# Antibody loops against a DUF1659 domain-containing protein

The target was a DUF1659 domain-containing protein from Bacillaceae: MAQSLIQQSQLRLVFEVGTDEAGKPMYRRKSFNNMKVTATPEQLLAVSQALASLQTYPLAQIERSDMHFITN

The starting antibody Fv, numbered sequentially along each chain: VH: EVQLVQSGAEVKKPGESLKISCKGSGYNFTKSSIGWVRQMPGKGLEWMGIIFLSYSITRYSPSFQGQVTISADKSISTAYLQWSSLKASDTAMYYCARAKGLLLRYDFWGQGTLVTVSS VL: DIQMTQSPSSLSASVGDRVTITCRASQSVKLNLNWYQQKPGKAPKLLIYAASNLRSGVPSRFSGSGSGTDFTLTISSLQPEDFATYYCQQYSGFLSTFGQGTKVEVK

This is the structural model for those sequences.
Amino acid sequence: MAQSLIQQSQLRLVFEVGTDEAGKPMYRRKSFNNMKVTATPEQLLAVSQALASLQTYPLAQIERSDMHFITN
Amino acid sequence: EVQLVQSGAEVKKPGESLKISCKGSGYNFTKSSIGWVRQMPGKGLEWMGIIFLSYSITRYSPSFQGQVTISADKSISTAYLQWSSLKASDTAMYYCARAKGLLLRYDFWGQGTLVTVSS
Amino acid sequence: DIQMTQSPSSLSASVGDRVTITCRASQSVKLNLNWYQQKPGKAPKLLIYAASNLRSGVPSRFSGSGSGTDFTLTISSLQPEDFATYYCQQYSGFLSTFGQGTKVEVK
């Protein structure tokens, strides 16, 4: 029977850095690898707020990307 | 088109409970946030709190923490504002408003729900 | 909790006037400041976001400036439809506060 094992977790912070010539929002992303796979949304938001405080652009979104290995 | 439709006006007595609703349509409800704003008669806007639907996280103004509950039912694209025990001072207009993600930028607003609490 | 103080609380103006409204935060909110317009009996409308960005569909006579603690909304040439109450809103730390509002009245 195949199993799915969470192996890696990445946190991505998405900052709004301005608008393009058409007035559409522009974004900059910053990634942090090797996050604990047990991190909760509250923990990730708290860390993201702390990191956002070190710079001037508004934090528009956070994203979590998990990598799983499929094993037997 | 994006719409936020709130439940109808309410007339209540002090001590009664109340739950008002805000139904979103015309956009991806779960990728948004819904804020609640109070406006007492003749007064300005007061930010009450927000639910970040993508993260299932709520935040409250210190002035409203413990006074109200913000919740949502994602399956019907509806956010709620709830009191366990109303006071006369809760008489106000209550707006819901949509924001994208974590930006508390309210680009679309509901029509408001008038709540009157009197004995 | 970050306090937002608008100035003035009200003003009288004529069509064509340049109108300036200020908003002061009790501590830095960086660029996390929006402006809204509200007419009687209506929900507020977003005009300016992130201190200086004009929302799509908002007339170019509206502009915003400032950062940190001091912010300004300017209407370069007031039109009849601009008589309303204006609110600033900060959104630092995933919390928010509105200013008390500025009523712009016909002179």

All structures and binding effects here are computed predictions that would need confirming by experiment.

## CDR-H2, CDR-H3 and neighboring VL loops

The first mutant had phenylalanine in place of VH Tyr55, which packed against target Ile62 and hydrogen-bonded to its backbone, and alanine in place of VL Gly93, which grazed target Gln49. It ranked about level with the starting design, which remained the template. Phe55 lost the hydrogen bond but added target Leu45, while Ala93 settled against Gln49, so the gains may have offset the loss.

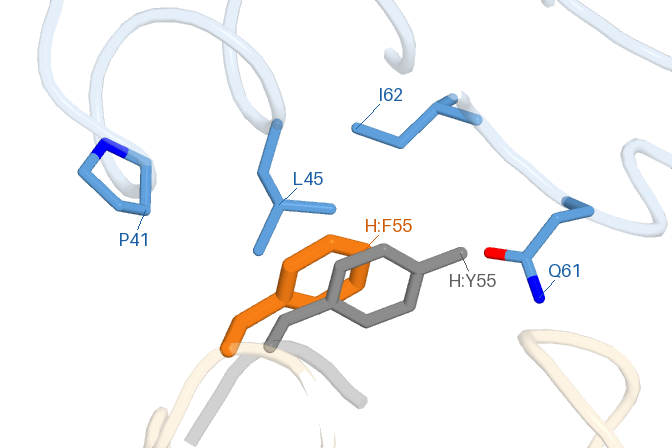
Phenylalanine in place of VH Tyr55 near target Leu45 and Ile62, with the old side chain gray, the new one orange and the target blue. Dashes in these pictures mark polar contacts in a single prediction; some don't hold up in repeat predictions, and the text doesn't count them.

Next came leucine in place of VH Gly101, tyrosine in place of VH Arg105 and lysine in place of VL Tyr91. Arg105 formed a salt bridge with target Glu16, while Gly101 and Tyr91 brushed target Ala60 and Pro58, respectively. The mutant ranked far worse. No reliable binding geometry emerged; losing the charge pair or crowding CDR-H3 could have been responsible.

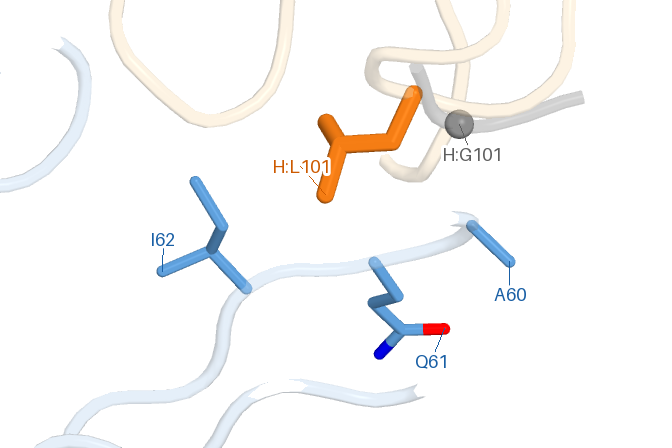
Leucine in place of VH Gly101, beside target Ala60, Gln61 and Ile62.

The third mutant put aspartate in place of VH Tyr55, the partner of target Ile62, and alanine in place of VH Leu103, which lay against target Pro58 and Ala60. It too ranked far worse, and could not be placed with confidence. Both substitutions removed nonpolar surface that this patch probably needed.

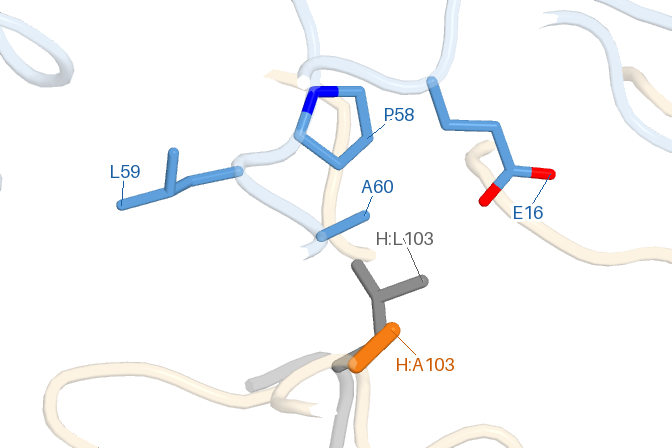
Alanine in place of VH Leu103, near target Pro58, Leu59 and Ala60.

Proline in place of VH Leu103 was then paired with serine in place of VL Asn32; both old residues touched target Pro58, the asparagine only faintly. The pair ranked far worse, leaving the complex uncertain. Proline shortens the side chain and restricts the backbone, either of which might have unsettled CDR-H3.

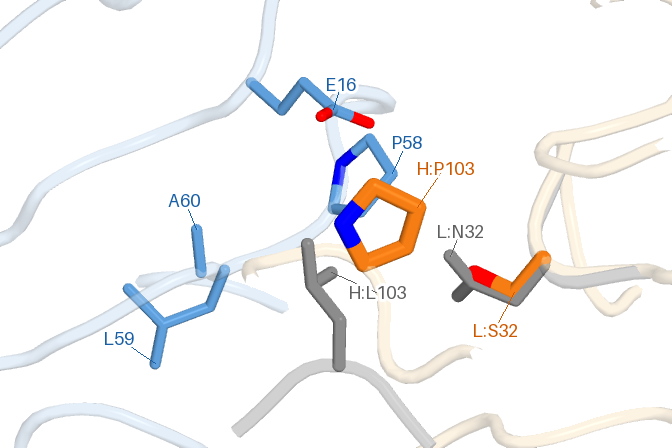
Proline in place of VH Leu103 and serine in place of VL Asn32, overlaid on the template's pose near target Pro58 and Ala60.

## The rim and the target helices

The fifth mutant carried phenylalanine in place of VL Leu33 and tyrosine in place of VL Ser92, neither of which had persistent target contacts. It ranked better and became the template. Tyr92 just reached target Gln49 and Ser53, Phe33 made no lasting contact, and VL Leu31 now leaned on target Pro58. The benefit may have come indirectly, through loop shape.

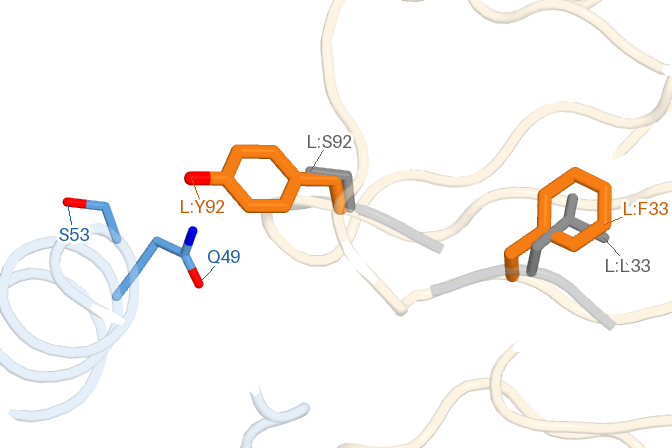
Tyrosine in place of VL Ser92 and phenylalanine in place of VL Leu33, with target Gln49 and Ser53.

Serine in place of VL Tyr92 reversed one of those substitutions, alongside isoleucine in place of VH Tyr55, at target Ile62, and arginine in place of VH Lys31, which stood clear of the target. This combination ranked worse. Ile55 met target Leu45 but left Ile62, Ser92 lost touch, and Arg31 only skimmed target Gln61. Either lost ring could have mattered.

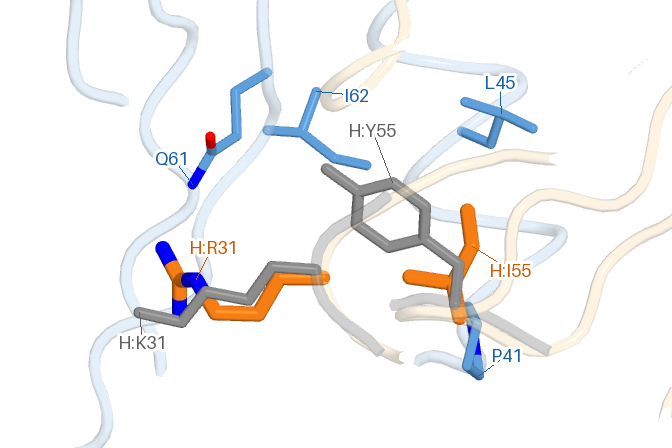
Isoleucine in place of VH Tyr55 and arginine in place of VH Lys31, near target Leu45, Gln61 and Ile62.

The seventh mutant had glycine in place of the noncontacting VH Ser54, tyrosine in place of VL Asn32, now resting on target Pro58, and serine in place of VL Gly93, near target Gln49. The ranking hardly moved, and the template stayed. Tyr32 added a hydrogen bond to the backbone of target Leu59, but VL Phe94 lost its packing there, perhaps cancelling the gain.

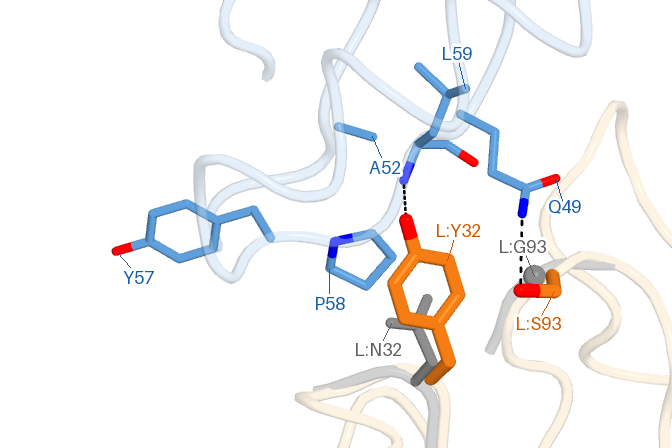
Tyrosine in place of VL Asn32 and serine in place of VL Gly93, near target Gln49, Pro58 and Leu59.

Phenylalanine in place of VH Tyr55 and alanine in place of VL Gly93 then returned, with tyrosine in place of VL Phe94, which packed against target Leu45, Gln49 and Leu59. Ranking better, this mutant became the template. Tyr94 gave up Leu59 but hydrogen-bonded to the helix backbone at Leu45 and Gln49. Phe55 covered target Pro41, Leu45 and Ile62, and Ala93 packed against Gln49. Since those two had been neutral together, the new hydroxyl was a plausible contributor, although the template had also changed in between.

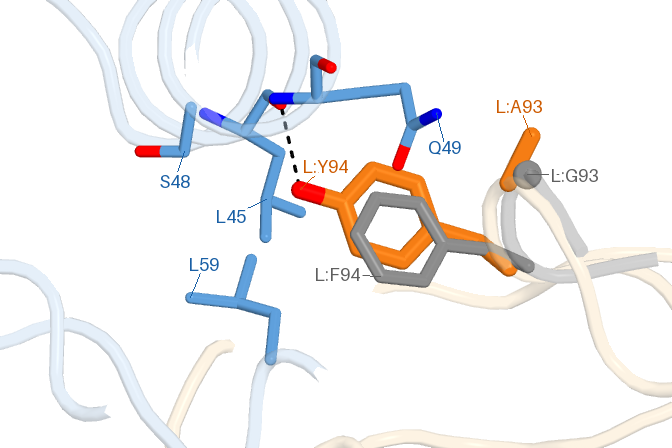
Tyrosine in place of VL Phe94 and alanine in place of VL Gly93, beside target Leu45 and Gln49.

## The target strand and the helix beside it

The ninth mutant had valine in place of VH Leu102, isoleucine in place of VH Leu103 and threonine in place of VL Asn32. Leu102 spanned target Leu45 and Leu59 through Ile62, with a main-chain hydrogen bond to Ala60; the other two touched target Pro58, and Leu103 also Ala60. It ranked far worse. The hydrogen bond survived, but Val102 fell short of Leu45, and Ile103 and Thr32 both left Pro58. Staying hydrophobic was apparently not enough without leucine's shape.

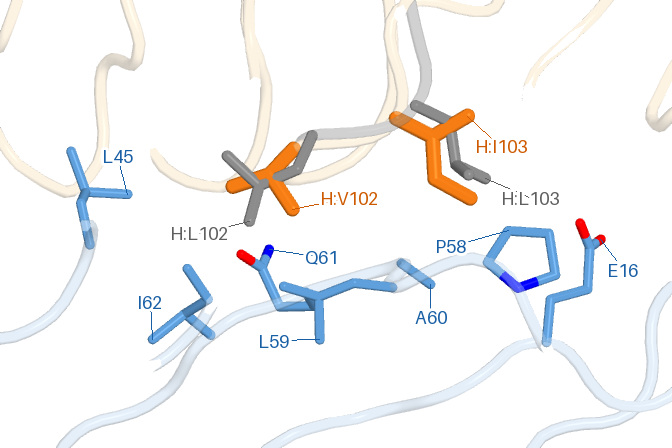
Valine in place of VH Leu102 and isoleucine in place of VH Leu103, near target Leu45 and Pro58 through Ile62.

Tyrosine in place of VH Phe55 was combined with glutamate in place of VL Tyr94, changing two rings that shared target Leu45. The result ranked worse. Tyr55 regained its bond to target Ile62 but left Pro41 and Leu45. Glu94 hydrogen-bonded to target Gln49 yet lost the helix backbone bonds, and neighboring packing loosened. A carboxylate cannot normally donate to backbone carbonyls, which may explain part of the decline.

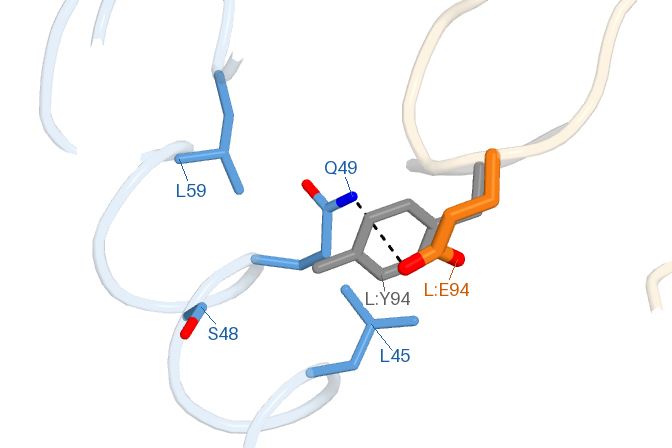
Glutamate in place of VL Tyr94, beside target Leu45 and Gln49.

## Around target Pro58 and the flanking contacts

Tyrosine in place of VL Asn32, on target Pro58, reappeared with asparagine in place of VH Ser33, which had no regular partner. This mutant ranked worse. Tyr32 again bonded to target Leu59, but VH Leu103 slipped off Pro58 and VL Tyr94 lost its bond to target Leu45. Asn33 made no stable contact and may have disturbed the neighboring loops.

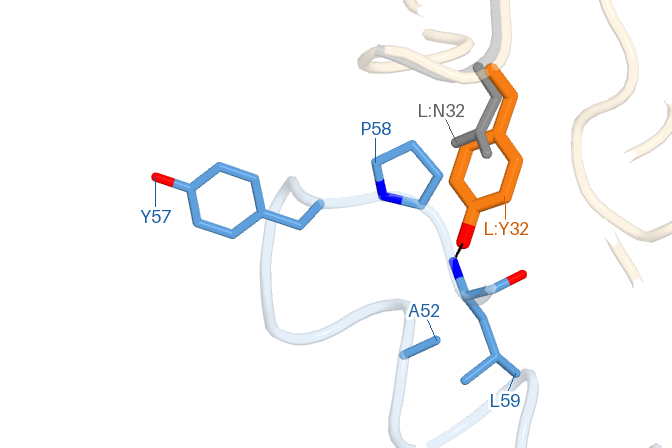
Tyrosine in place of VL Asn32, near target Pro58 and Leu59.

The twelfth mutant put valine in place of VH Ile57, which lay on target Pro41, Glu42 and Leu45, asparagine in place of VH Lys100, which grazed target Ala60, and tryptophan in place of VL Tyr91, which grazed target Pro58. It ranked far worse. Val57 kept its partners and Trp91 packed against Pro58, but VL Leu31 and Ala93 lost their packing, and VL Tyr94 switched its bond from target Leu45 to Leu59. The larger ring possibly displaced its neighbors.

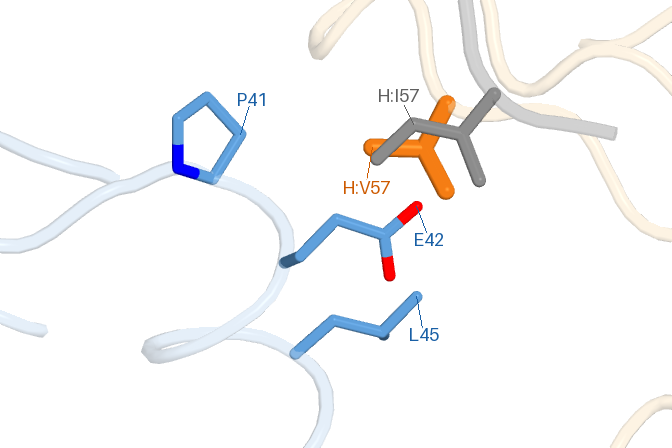
Valine in place of VH Ile57, against target Pro41, Glu42 and Leu45.

Tyrosine in place of VL Asn32 was next joined by aspartate in place of VL Tyr91, both at target Pro58. The pair ranked better and was carried forward as the template. Tyr32 packed against Pro58 and bonded to the backbone of target Leu59, which VH Leu103 now also touched; Asp91 had no lasting contact. Tyr32 had not improved its earlier combinations, so removing the ring at 91 may have made room for it.

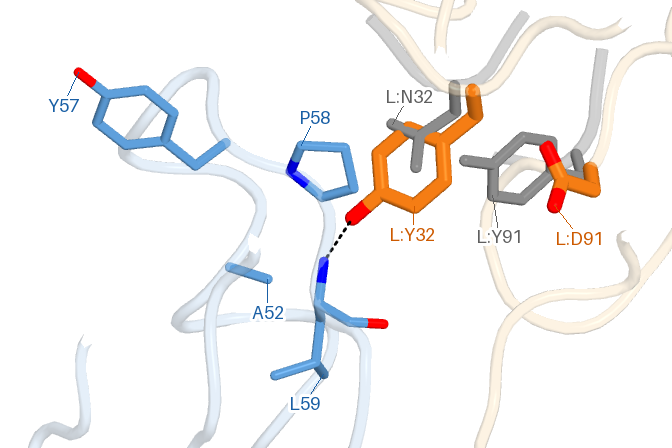
Tyrosine in place of VL Asn32 and aspartate in place of VL Tyr91, near target Pro58 and Leu59.

The fourteenth mutant had lysine in place of VH Phe55, aspartate in place of VH Arg105 and phenylalanine in place of VL Tyr32. The old residues contacted, respectively, target Pro41 and Ile62, Glu16, and Pro58 and Leu59. It ranked far worse, with no dependable model of the complex. Likely liabilities included a charge on a nonpolar patch, an acid facing Glu16 and a missing hydroxyl.

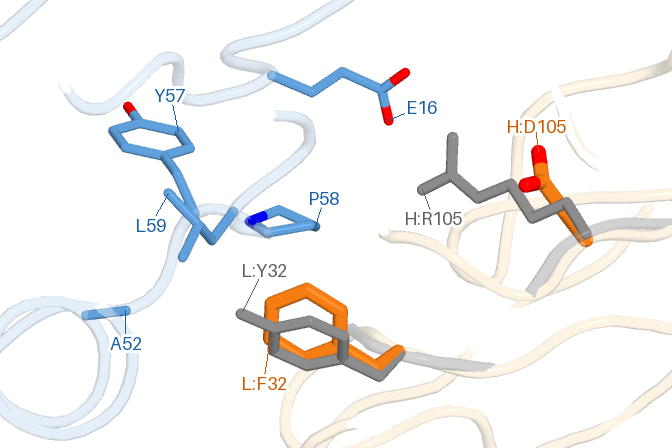
Phenylalanine in place of VL Tyr32 and aspartate in place of VH Arg105, overlaid on the template's pose near target Glu16, Pro58 and Leu59.

Asparagine in place of VH Arg59, the salt-bridge partner of target Glu42, came with alanine in place of VH Gly101, which skimmed target Ala60 and Gln61, and tryptophan in place of VL Ala50, which skimmed target Glu16. Together they ranked far worse. Ala101 packed against Gln61 and Trp50 against target Tyr57 and Pro58, but the salt bridge vanished and both CDR-H3 leucines lost some packing. The added bulk seemingly came at the expense of established contacts.

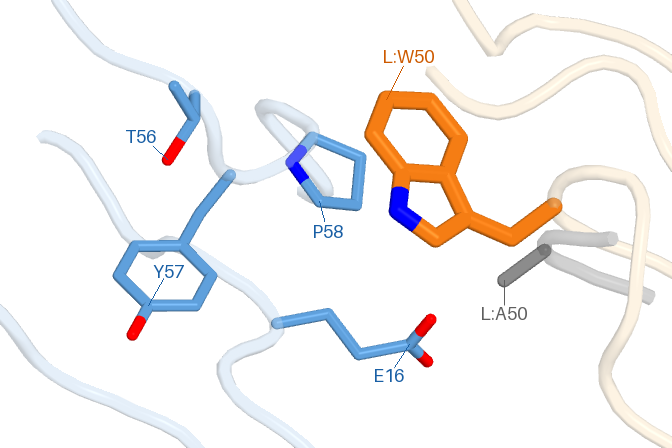
Tryptophan in place of VL Ala50, near target Glu16, Tyr57 and Pro58.

Glutamine in place of VH Ile57 and lysine in place of VL Tyr94 changed two residues lying along the helix around target Leu45. This mutant ranked far worse, and its binding mode was unresolved. Flexible polar side chains were probably poor cover for that surface.

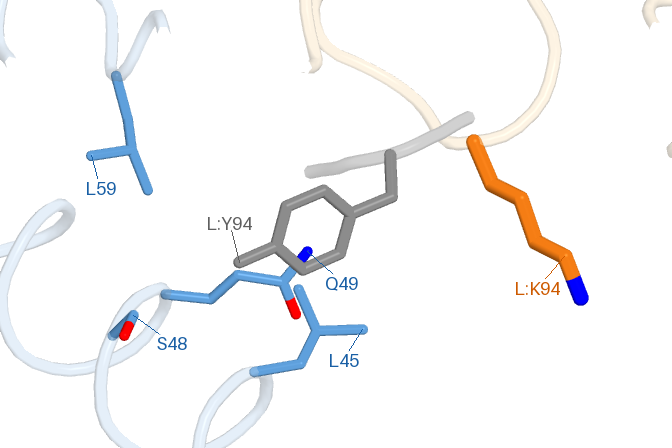
Lysine in place of VL Tyr94, near target Leu45 and Gln49.

## The complex and its surface chemistry

The best design was the thirteenth mutant: VH: EVQLVQSGAEVKKPGESLKISCKGSGYNFTKSSIGWVRQMPGKGLEWMGIIFLSFSITRYSPSFQGQVTISADKSISTAYLQWSSLKASDTAMYYCARAKGLLLRYDFWGQGTLVTVSS VL: DIQMTQSPSSLSASVGDRVTITCRASQSVKLYFNWYQQKPGKAPKLLIYAASNLRSGVPSRFSGSGSGTDFTLTISSLQPEDFATYYCQQDYAYLSTFGQGTKVEVK

It carried VH Phe55 and VL Tyr32, Phe33, Asp91, Tyr92, Ala93 and Tyr94. It ranked far better than the start, with a moderately confident predicted interface.

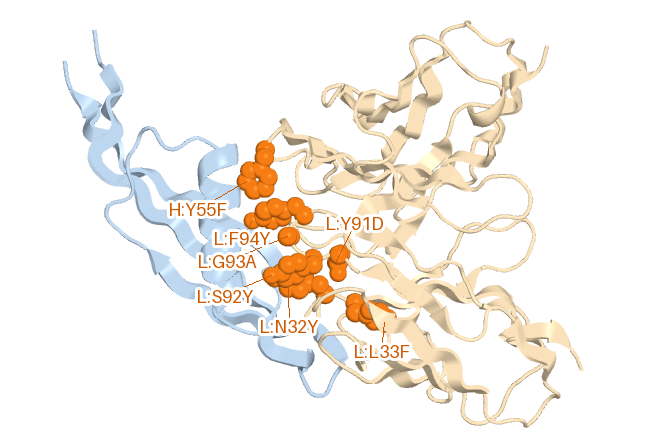
The final complex, with the target pale blue, the binder pale orange and the substituted side chains as orange spheres.

The predictions favored a nonpolar center, with leucines at VH 102 and 103 covering target Leu45 and Pro58 through Ile62, and a main-chain bond to Ala60. Beside them, an aromatic ring at VH 55 and isoleucine at VH 57 suited target Ile62 and the helix around Pro41. Tyrosines at VL 32 and 94 combined packing with hydrogen bonds to the target backbone, the former alongside aspartate at VL 91, while alanine at VL 93 fitted against target Gln49. At the edges, VH Arg59 and Arg105 paired with target Glu42 and Glu16, and VL Lys30 bonded to the backbone of target Ser53 and Gln55.

Although no substitution was tested alone, the predictions argued against shortening or reshaping the central leucines, putting charges at VH 55 or VL 94, removing either arginine, or adding bulk at VH 101, VL 50 or VL 91.